# An antibody Fv against a four helix bundle protein

The binder covers a helical surface on a four helix bundle protein from the Bacteroidota/Chlorobiota group. Basic side chains dot much of this surface, alongside hydrophobic patches and an acidic rim.

Target sequence: MSLQNTFVQRTKLFVINVIKLYKELPNTTEAQIIGRQWVRCSSSVGANYRAACRARSQKEFSAKLSIVAEEADESIFWMEILIGVEIMSMEKLNYVFKEARKF

Starting Fv: VH: EVQLLESGGGVVQPGGSLRLSCAASGFTFSNYDMNWVRQAPGRGLEWVSAIDAIDDDTYYADSVKGRFTISRDNSKNTLYLQMNSLRAEDTAVYYCAKDLYGQDPLNEEENQEYWGQGTLVTVSS VL: DIVMTQSPLSLPVTPGEPASISCRSSQSLSNYGFFTDLDWYLQKPGQSPQLLIYLASVRASGVPDRFSGSGSGTDFTLKISRVEAEDVGVYYCMQDLQTPYTFGQGTRLEIK

Modelled complex:
Amino acid sequence: MSLQNTFVQRTKLFVINVIKLYKELPNTTEAQIIGRQWVRCSSSVGANYRAACRARSQKEFSAKLSIVAEEADESIFWMEILIGVEIMSMEKLNYVFKEARKF
Amino acid sequence: EVQLLESGGGVVQPGGSLRLSCAASGFTFSNYDMNWVRQAPGRGLEWVSAIDAIDDDTYYADSVKGRFTISRDNSKNTLYLQMNSLRAEDTAVYYCAKDLYGQDPLNEEENQEYWGQGTLVTVSS
Amino acid sequence: DIVMTQSPLSLPVTPGEPASISCRSSQSLSNYGFFTDLDWYLQKPGQSPQLLIYLASVRASGVPDRFSGSGSGTDFTLKISRVEAEDVGVYYCMQDLQTPYTFGQGTRLEIK
Repeated sequence: MSLQNTFVQRTKLFVINVIKLYKELPNTTEAQIIGRQWVRCSSSVGANYRAACRARSQKEFSAKLSIVAEEADESIFWMEILIGVEIMSMEKLNYVFKEARKF
Repeated sequence: EVQLLESGGGVVQPGGSLRLSCAASGFTFSNYDMNWVRQAPGRGLEWVSAIDAIDDDTYYADSVKGRFTISRDNSKNTLYLQMNSLRAEDTAVYYCAKDLYGQDPLNEEENQEYWGQGTLVTVSS
Repeated sequence: DIVMTQSPLSLPVTPGEPASISCRSSQSLSNYGFFTDLDWYLQKPGQSPQLLIYLASVRASGVPDRFSGSGSGTDFTLKISRVEAEDVGVYYCMQDLQTPYTFGQGTRLEIK
């Protein structure tokens, strides 16, 4: 199993787990607004890492990985917001947070 | 019920080798990072090694790097520690530990930390 | 390597009284505000270690609410509000921010 294949699998699992946690959010306006932003950037992590694996140049590869890092950092931001407004607990978010930190 | 059962400990001369096993049951073994932690007689805890559940990346304490190899066999629900070039300071009880961080954040029942009973390794002339 | 330093190393207590154990790390364990990679363990006599507290302040499943963790950055505290006889053992703090993961030296809690 190549390193690229395992990390594609890792980012895909990350997205799946964010969506599972998103489904646990309350149906309030603020939770849904925050949750949609969180899912958008987290999905972009997976999509852009997959695109990086298909890059045709080192420049394209680096550009895609830069997007992955930016979107992972934004996912962390939205997780911090969910904790800060007491919509979701840090223990529930801990696994996906630690995964996002690796990207 | 989660169980972690270490085996393979024993008495060995310096420079010798041992292979420890940790048989796991009661949880989805492949979903969790696994660790080895040791405790020398009358001493505190020392982390030895870890293996990542997703990509099988391995990590080691400096004191064991190059001598110990962690591995797992998901088809047998078993964690291993191959210990080579053993030294007197490797004498300890070796614990297998399951991390609480699982690949499914909603599996609260499984997402708990568990330790085995330990297996004693004695390295003496 | 991150060095974890506990105090006191020995803690005799009278049953029913509070206890407090300190842990200091050689560098900050805090990441992104809320996430602090500091765990507390108890090893009762003759037993394997068990997780008490993770993320500096979250009680593990089944841990009585008389145990609480606090602190951030480099200074951490485990408190037991009313010590019971079953709390006897050695307490360890541990960081899992970066490998190698490291434990404090341990604090032996005893009933006097």

Numbering is sequential along each chain, and residues labelled heavy or light belong to the binder. All structures and changes in binding come from computation, not experiment. Each mutant is built on and compared with the working design, the best so far.

## CDR-H2 and the CDR-L1 aromatics

Heavy I54N with light S57T gives weaker predicted binding. In CDR-H2, heavy Ile54 lies against the target's Arg10 and Leu13. Asparagine hydrogen bonds to Tyr95 and Glu99 but leaves Leu13, while light position 57 only grazes Met90 either way. The new polar bonds may not repay the lost hydrophobic contact.

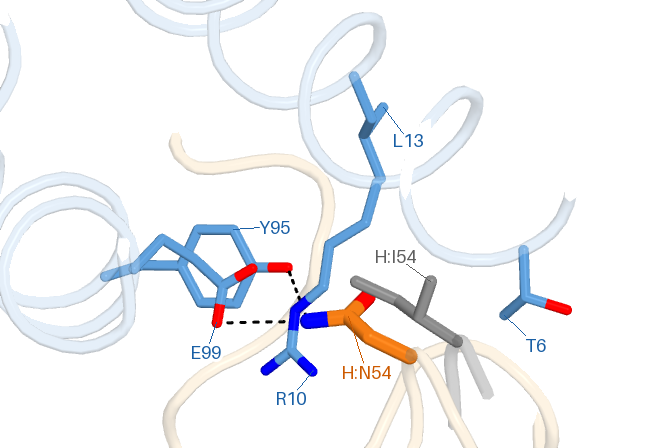
Heavy I54N near Arg10, Leu13, Tyr95 and Glu99, with the old side chain gray, the new one orange and target residues blue. Throughout, dashed lines are the polar contacts of just the one model drawn; only those that persist from model to model count as bonds in the text.

Light Y32L and F35T together are predicted to diminish binding sharply. Light Tyr32 covers the target's Ile76, Glu80 and Phe97, and light Phe35 fills a patch formed by Ile83, Met90, Leu93, Asn94 and Phe97. The mutant cannot be placed reliably, plausibly because smaller side chains leave this surface uncovered.

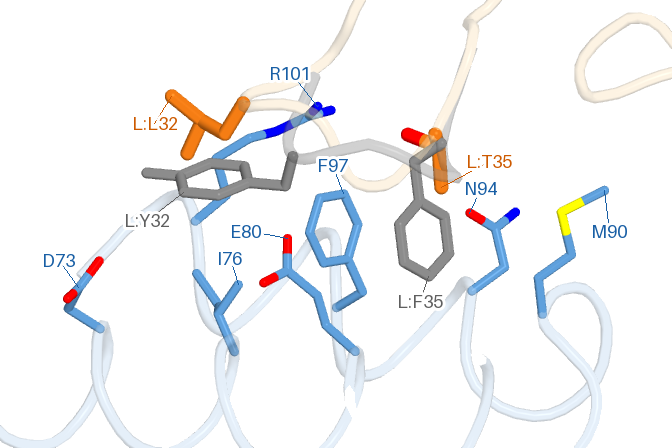
Light Y32L and F35T, overlaid on the earlier pose, near Ile76, Glu80, Met90 and Phe97.

With light F34M and F35Y, predicted affinity decreases. Methionine trades the target's Gly84 for Glu80 and keeps Ile83. The new tyrosine hydrogen bonds to the Met90 backbone but loses Leu93, and light Tyr32 slips off Glu80. A hydroxyl may sit poorly in this greasy patch, though either mutation could be responsible.

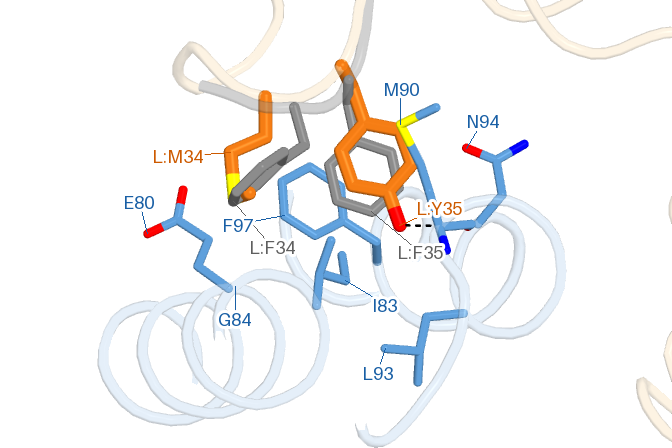
Light F34M and F35Y beside Glu80, Ile83, Met90 and Leu93.

## CDR-H3 and CDR-L1

The mutant carrying heavy L106F and light F34I is expected to be a much weaker binder. Heavy Leu106 rests on the target's Lys20 and Glu24, and light Phe34 on Ile83 and Gly84. No dependable pose emerges, so crowding by the new ring and a poor fit of the branched isoleucine both remain possible.

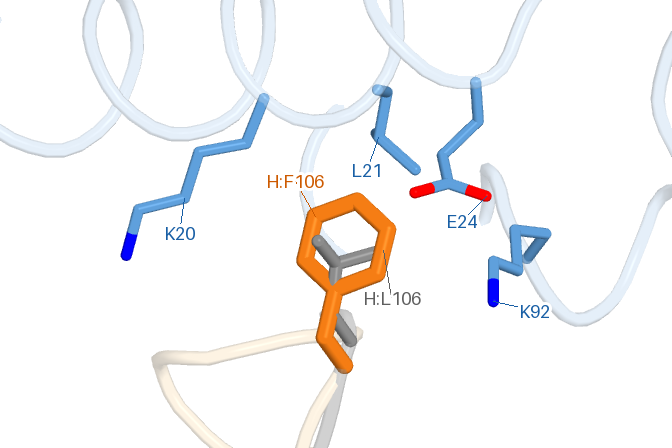
Heavy L106F next to Lys20, Leu21 and Glu24.

Heavy Y101N with light F34Y is predicted to boost binding. In CDR-H3, asparagine keeps the hydrogen bond to the target's Asn94 and the contact with Tyr95, giving up Lys98. Light Tyr34 stays on Ile83 and exchanges Gly84 for Glu80, a polar neighbor that may suit its hydroxyl. Their shares cannot be separated, and both enter the working design.

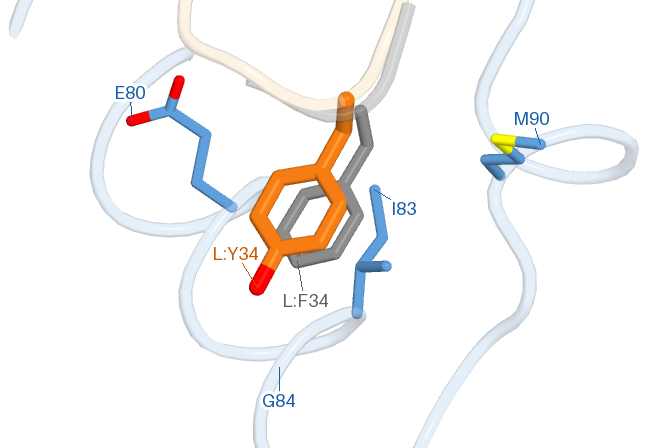
Light F34Y beside Glu80, Ile83 and Gly84.

After heavy D104F alone, predicted binding is far weaker. Heavy Asp104 forms a salt bridge with the target's Lys20, which phenylalanine cannot do, and the mutant's placement becomes uncertain. The lost charge, the added bulk or both probably unsettle CDR-H3.

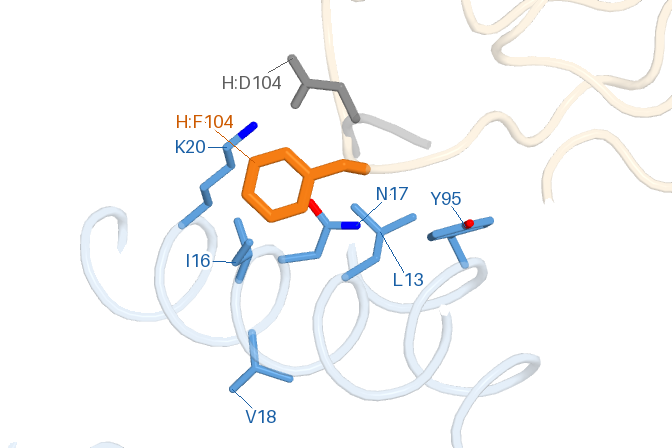
Heavy D104F, overlaid on the earlier pose, near Leu13, Asn17 and Lys20.

Predicted affinity decreases steeply with light Y32K. Lysine forms a salt bridge with the target's Asp73 but abandons Ile76, Glu80 and Phe97. Light Tyr34 picks up Gly84, while the distant bridge from heavy Asp104 to Lys20 disappears. One new charge pair apparently cannot offset these losses.

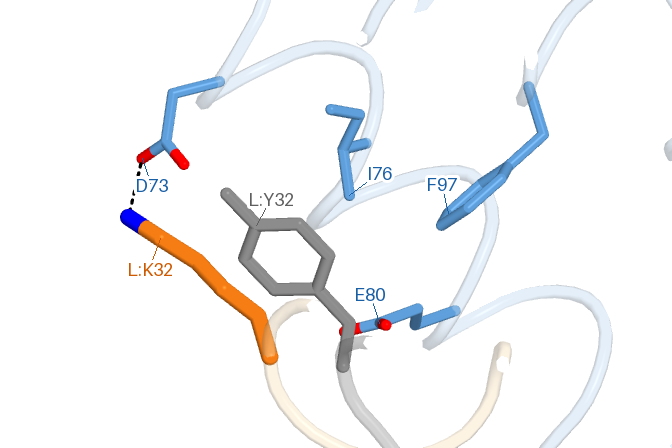
Light Y32K among Asp73, Ile76, Glu80 and Phe97.

## The light-chain edge and the Arg10 patch

Combining light G33L and Y54R makes predicted binding much weaker. Light Gly33 only brushes the target's Glu80, and light Tyr54, a framework residue, leans on Glu91. Arginine could in principle pair with that glutamate, but no trustworthy pose is found. Replacing glycine may strain CDR-L1, although the contacts do not settle this.

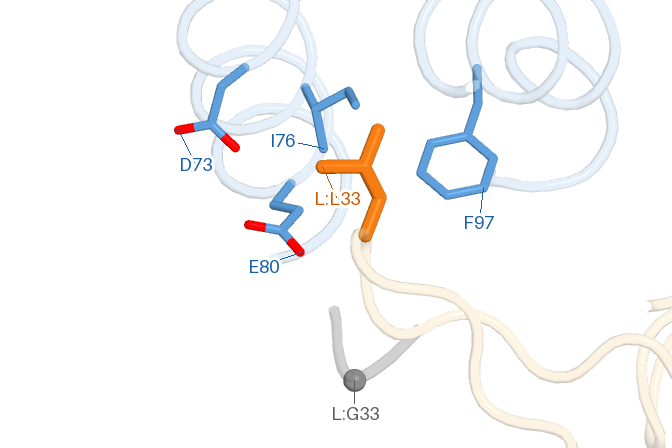
Light G33L, overlaid on the earlier pose, near Ile76, Glu80 and Phe97.

Heavy D52L is expected to give a weaker binder. Heavy Asp52 bridges the target's Arg10 and Lys102, whereas leucine hardly reaches them. New contacts from heavy Gln103 to Tyr95 and light Tyr34 to Gly84 do not compensate, suggesting that this basic spot needs a negative partner.

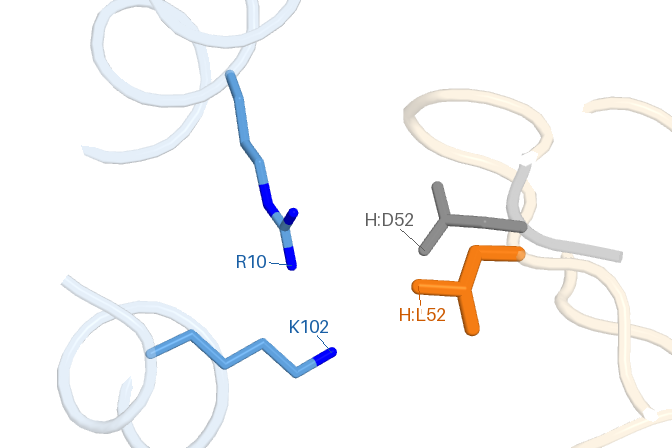
Heavy D52L facing Arg10 and Lys102.

Heavy I54K plus light Y32R is predicted to diminish binding greatly. The lysine replaces a hydrophobic contact with the target's Arg10 and Leu13, and the arginine replaces the ring over Ile76, Glu80 and Phe97. The pose is unresolved, but repulsion from Arg10 and lost packing are both plausible causes.

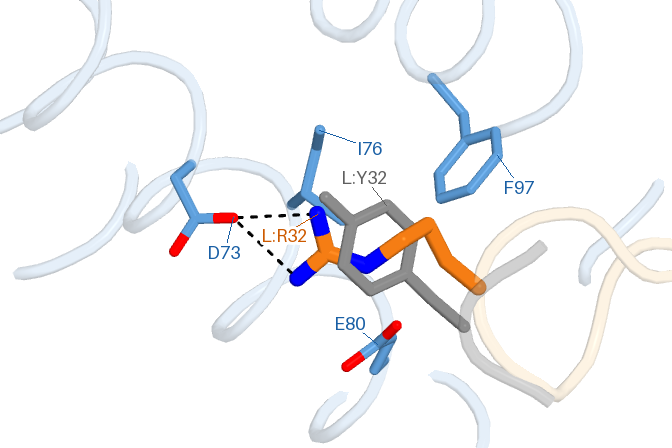
Light Y32R near Asp73, Ile76, Glu80 and Phe97.

For heavy D52R with heavy G102R, predicted affinity decreases markedly. The first reverses the charge that paired with the target's Arg10 and Lys102. The second puts a long side chain where a CDR-H3 glycine just skims Tyr95. Repulsion and crowding could each explain why no convincing complex forms.

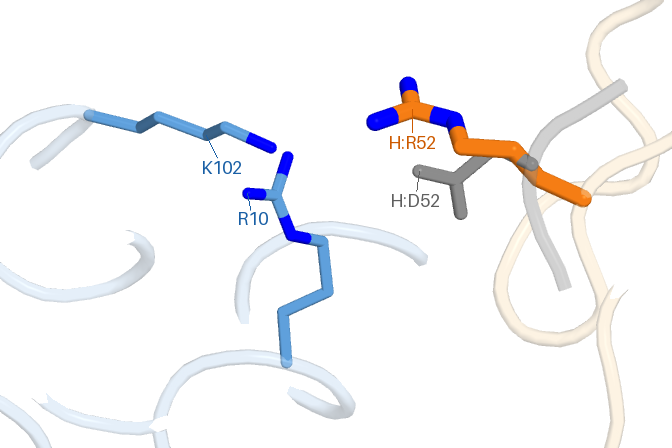
Heavy D52R with Arg10 and Lys102.

Light Y54L leaves predicted binding about the same. Leucine gives up the tyrosine's contact with the target's Glu91 and only grazes Asn94, while light Tyr34 gains Gly84 and light Phe35 gains Asn94. The ring seems dispensable, but with no advantage to the swap, the working design keeps it.

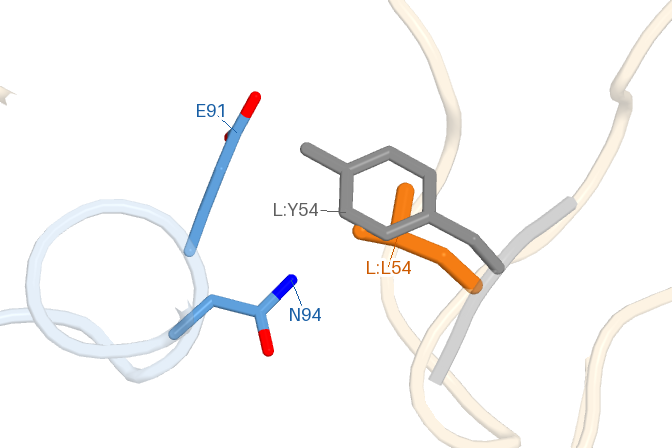
Light Y54L near Glu91 and Asn94.

Predicted binding is much weaker with heavy D52G and light L97I. Glycine loses the salt bridges to the target's Arg10 and Lys102 and makes no lasting contact. In CDR-L3, light position 97 remains at the fringe of Arg101 either way, so the missing aspartate is the likelier cause.

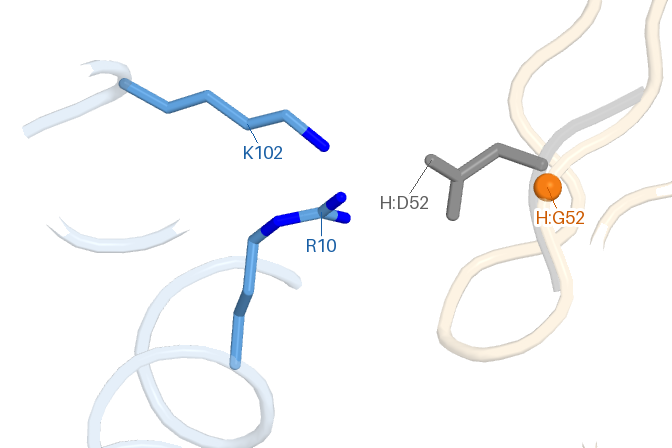
Heavy D52G opposite Arg10 and Lys102.

## The acidic rim and the surface around Tyr95

With heavy D56G and light Y32E, predicted affinity increases. Heavy position 56, in CDR-H2, has no steady contact before or after. Light Glu32 keeps the target's Ile76 and Phe97 but drops Glu80, while light Tyr34 gains Gly84 and light Phe35 gains Asn94. Glutamate is a surprising fit for an acidic rim, and the contacts do not clearly explain the gain. Both mutations are carried forward.

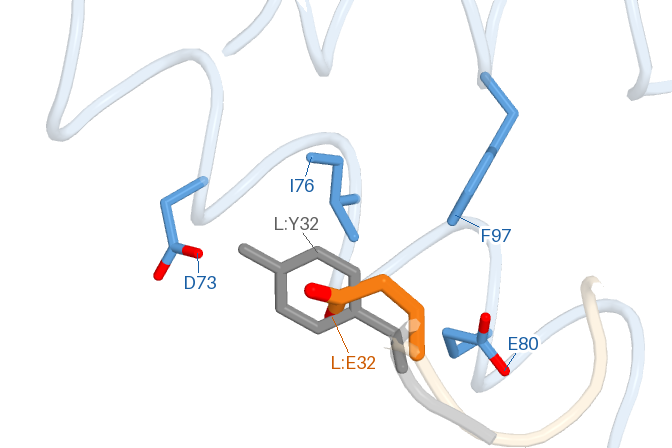
Light Y32E among Asp73, Ile76, Glu80 and Phe97.

Heavy N101Q with light V58I is expected to make a far weaker binder. The longer glutamine still meets the target's Tyr95 but loses the hydrogen bond to Asn94. In CDR-L2, isoleucine adds Met90 to valine's contact with Glu91. Elsewhere, light Glu32 comes close to the like-charged Glu80, and heavy Glu108 loses a salt bridge that the working design makes with Lys92. These shifts suggest a disturbed fit across the interface.

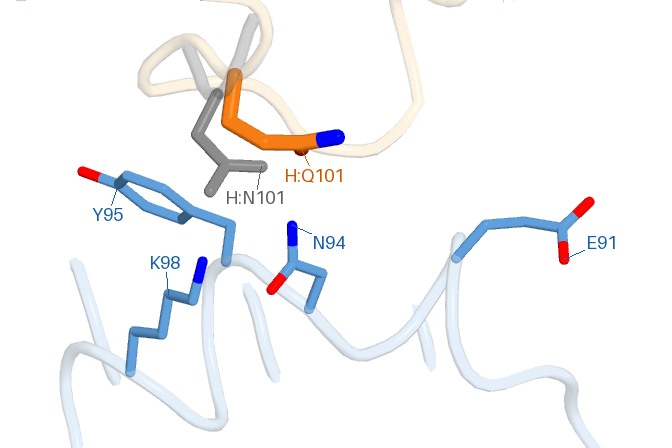
Heavy N101Q near Asn94, Tyr95 and Lys98.

Predicted binding is stronger with heavy P105V. Heavy Pro105 sits against the target's Asn17 and Leu21. Valine keeps both, reaches Tyr95 and adds a backbone hydrogen bond to Asn17, probably through the amide hydrogen that proline lacks. This mutation joins the working design.

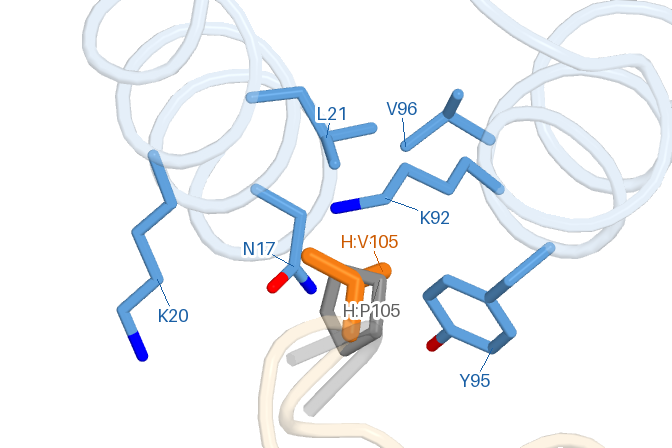
Heavy P105V beside Asn17, Leu21 and Tyr95.

Heavy D52I together with heavy E108W is predicted to diminish binding severely. Heavy Asp52 pairs with the target's Arg10 and Lys102, and heavy Glu108, in CDR-H3, with Lys92. Neither replacement holds any steady contact, so charge pairing is lost with no packing in return.

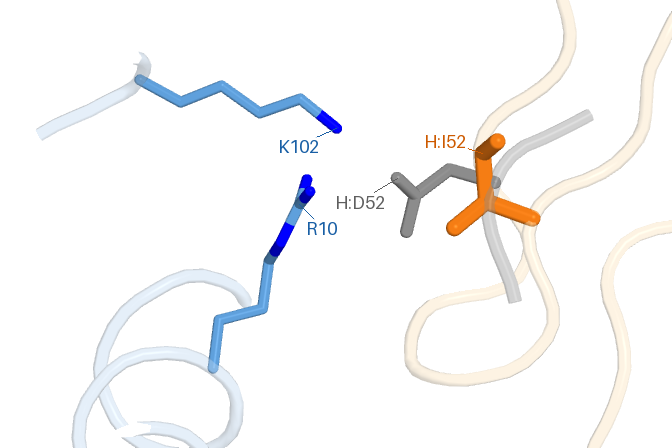
Heavy D52I opposite Arg10 and Lys102.

## The whole interface

The best design carries heavy D56G, Y101N and P105V with light Y32E and F34Y. Its predicted binding is far stronger than the starting design's, and its interface is modelled with confidence.

Final Fv: VH: EVQLLESGGGVVQPGGSLRLSCAASGFTFSNYDMNWVRQAPGRGLEWVSAIDAIDGDTYYADSVKGRFTISRDNSKNTLYLQMNSLRAEDTAVYYCAKDLNGQDVLNEEENQEYWGQGTLVTVSS VL: DIVMTQSPLSLPVTPGEPASISCRSSQSLSNEGYFTDLDWYLQKPGQSPQLLIYLASVRASGVPDRFSGSGSGTDFTLKISRVEAEDVGVYYCMQDLQTPYTFGQGTRLEIK

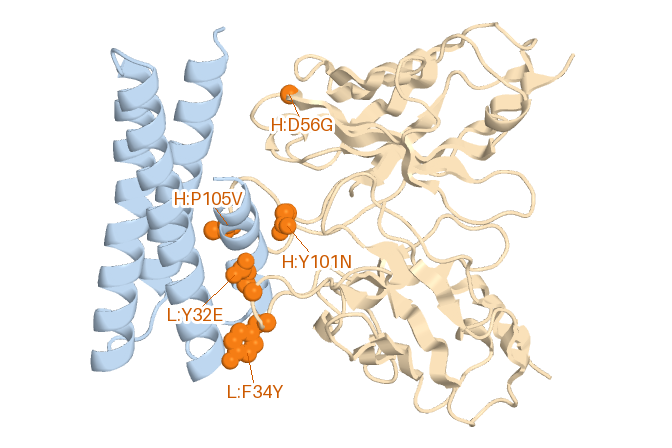
The final complex, with the target pale blue, the binder pale orange and side chains that differ from the start as orange spheres.

The predictions favor acidic side chains opposite the target's basic residues. The clearest cases are heavy Asp52 at Arg10 and Lys102, and heavy Asp104 at Lys20, where single hydrophobic replacements each weaken predicted binding. In the final model, heavy Asp55 also pairs with Arg10, heavy Glu108 with Lys92, light Asp37 with Lys98 and Arg101, and light Asp96 with Lys98.

Between these charges, the predictions favor close packing. Heavy Val105 supplies a compact hydrophobic side chain and a free backbone amide near Asn17, Leu21 and Tyr95. Evidence from paired mutations also points to heavy Ile54 over Leu13, light Phe35 in the patch around Met90 and Leu93, an aromatic at light 34, and a residue at heavy 101 that can hydrogen bond to Asn94. Light 54 tolerates leucine, and light 32 accepts glutamate, despite nearby Asp73, while keeping contact with Phe97.

The predictions disfavor removing the acidic anchors, placing lysine or arginine at light 32, and giving up hydrophobic contact for a new hydrogen bond or salt bridge.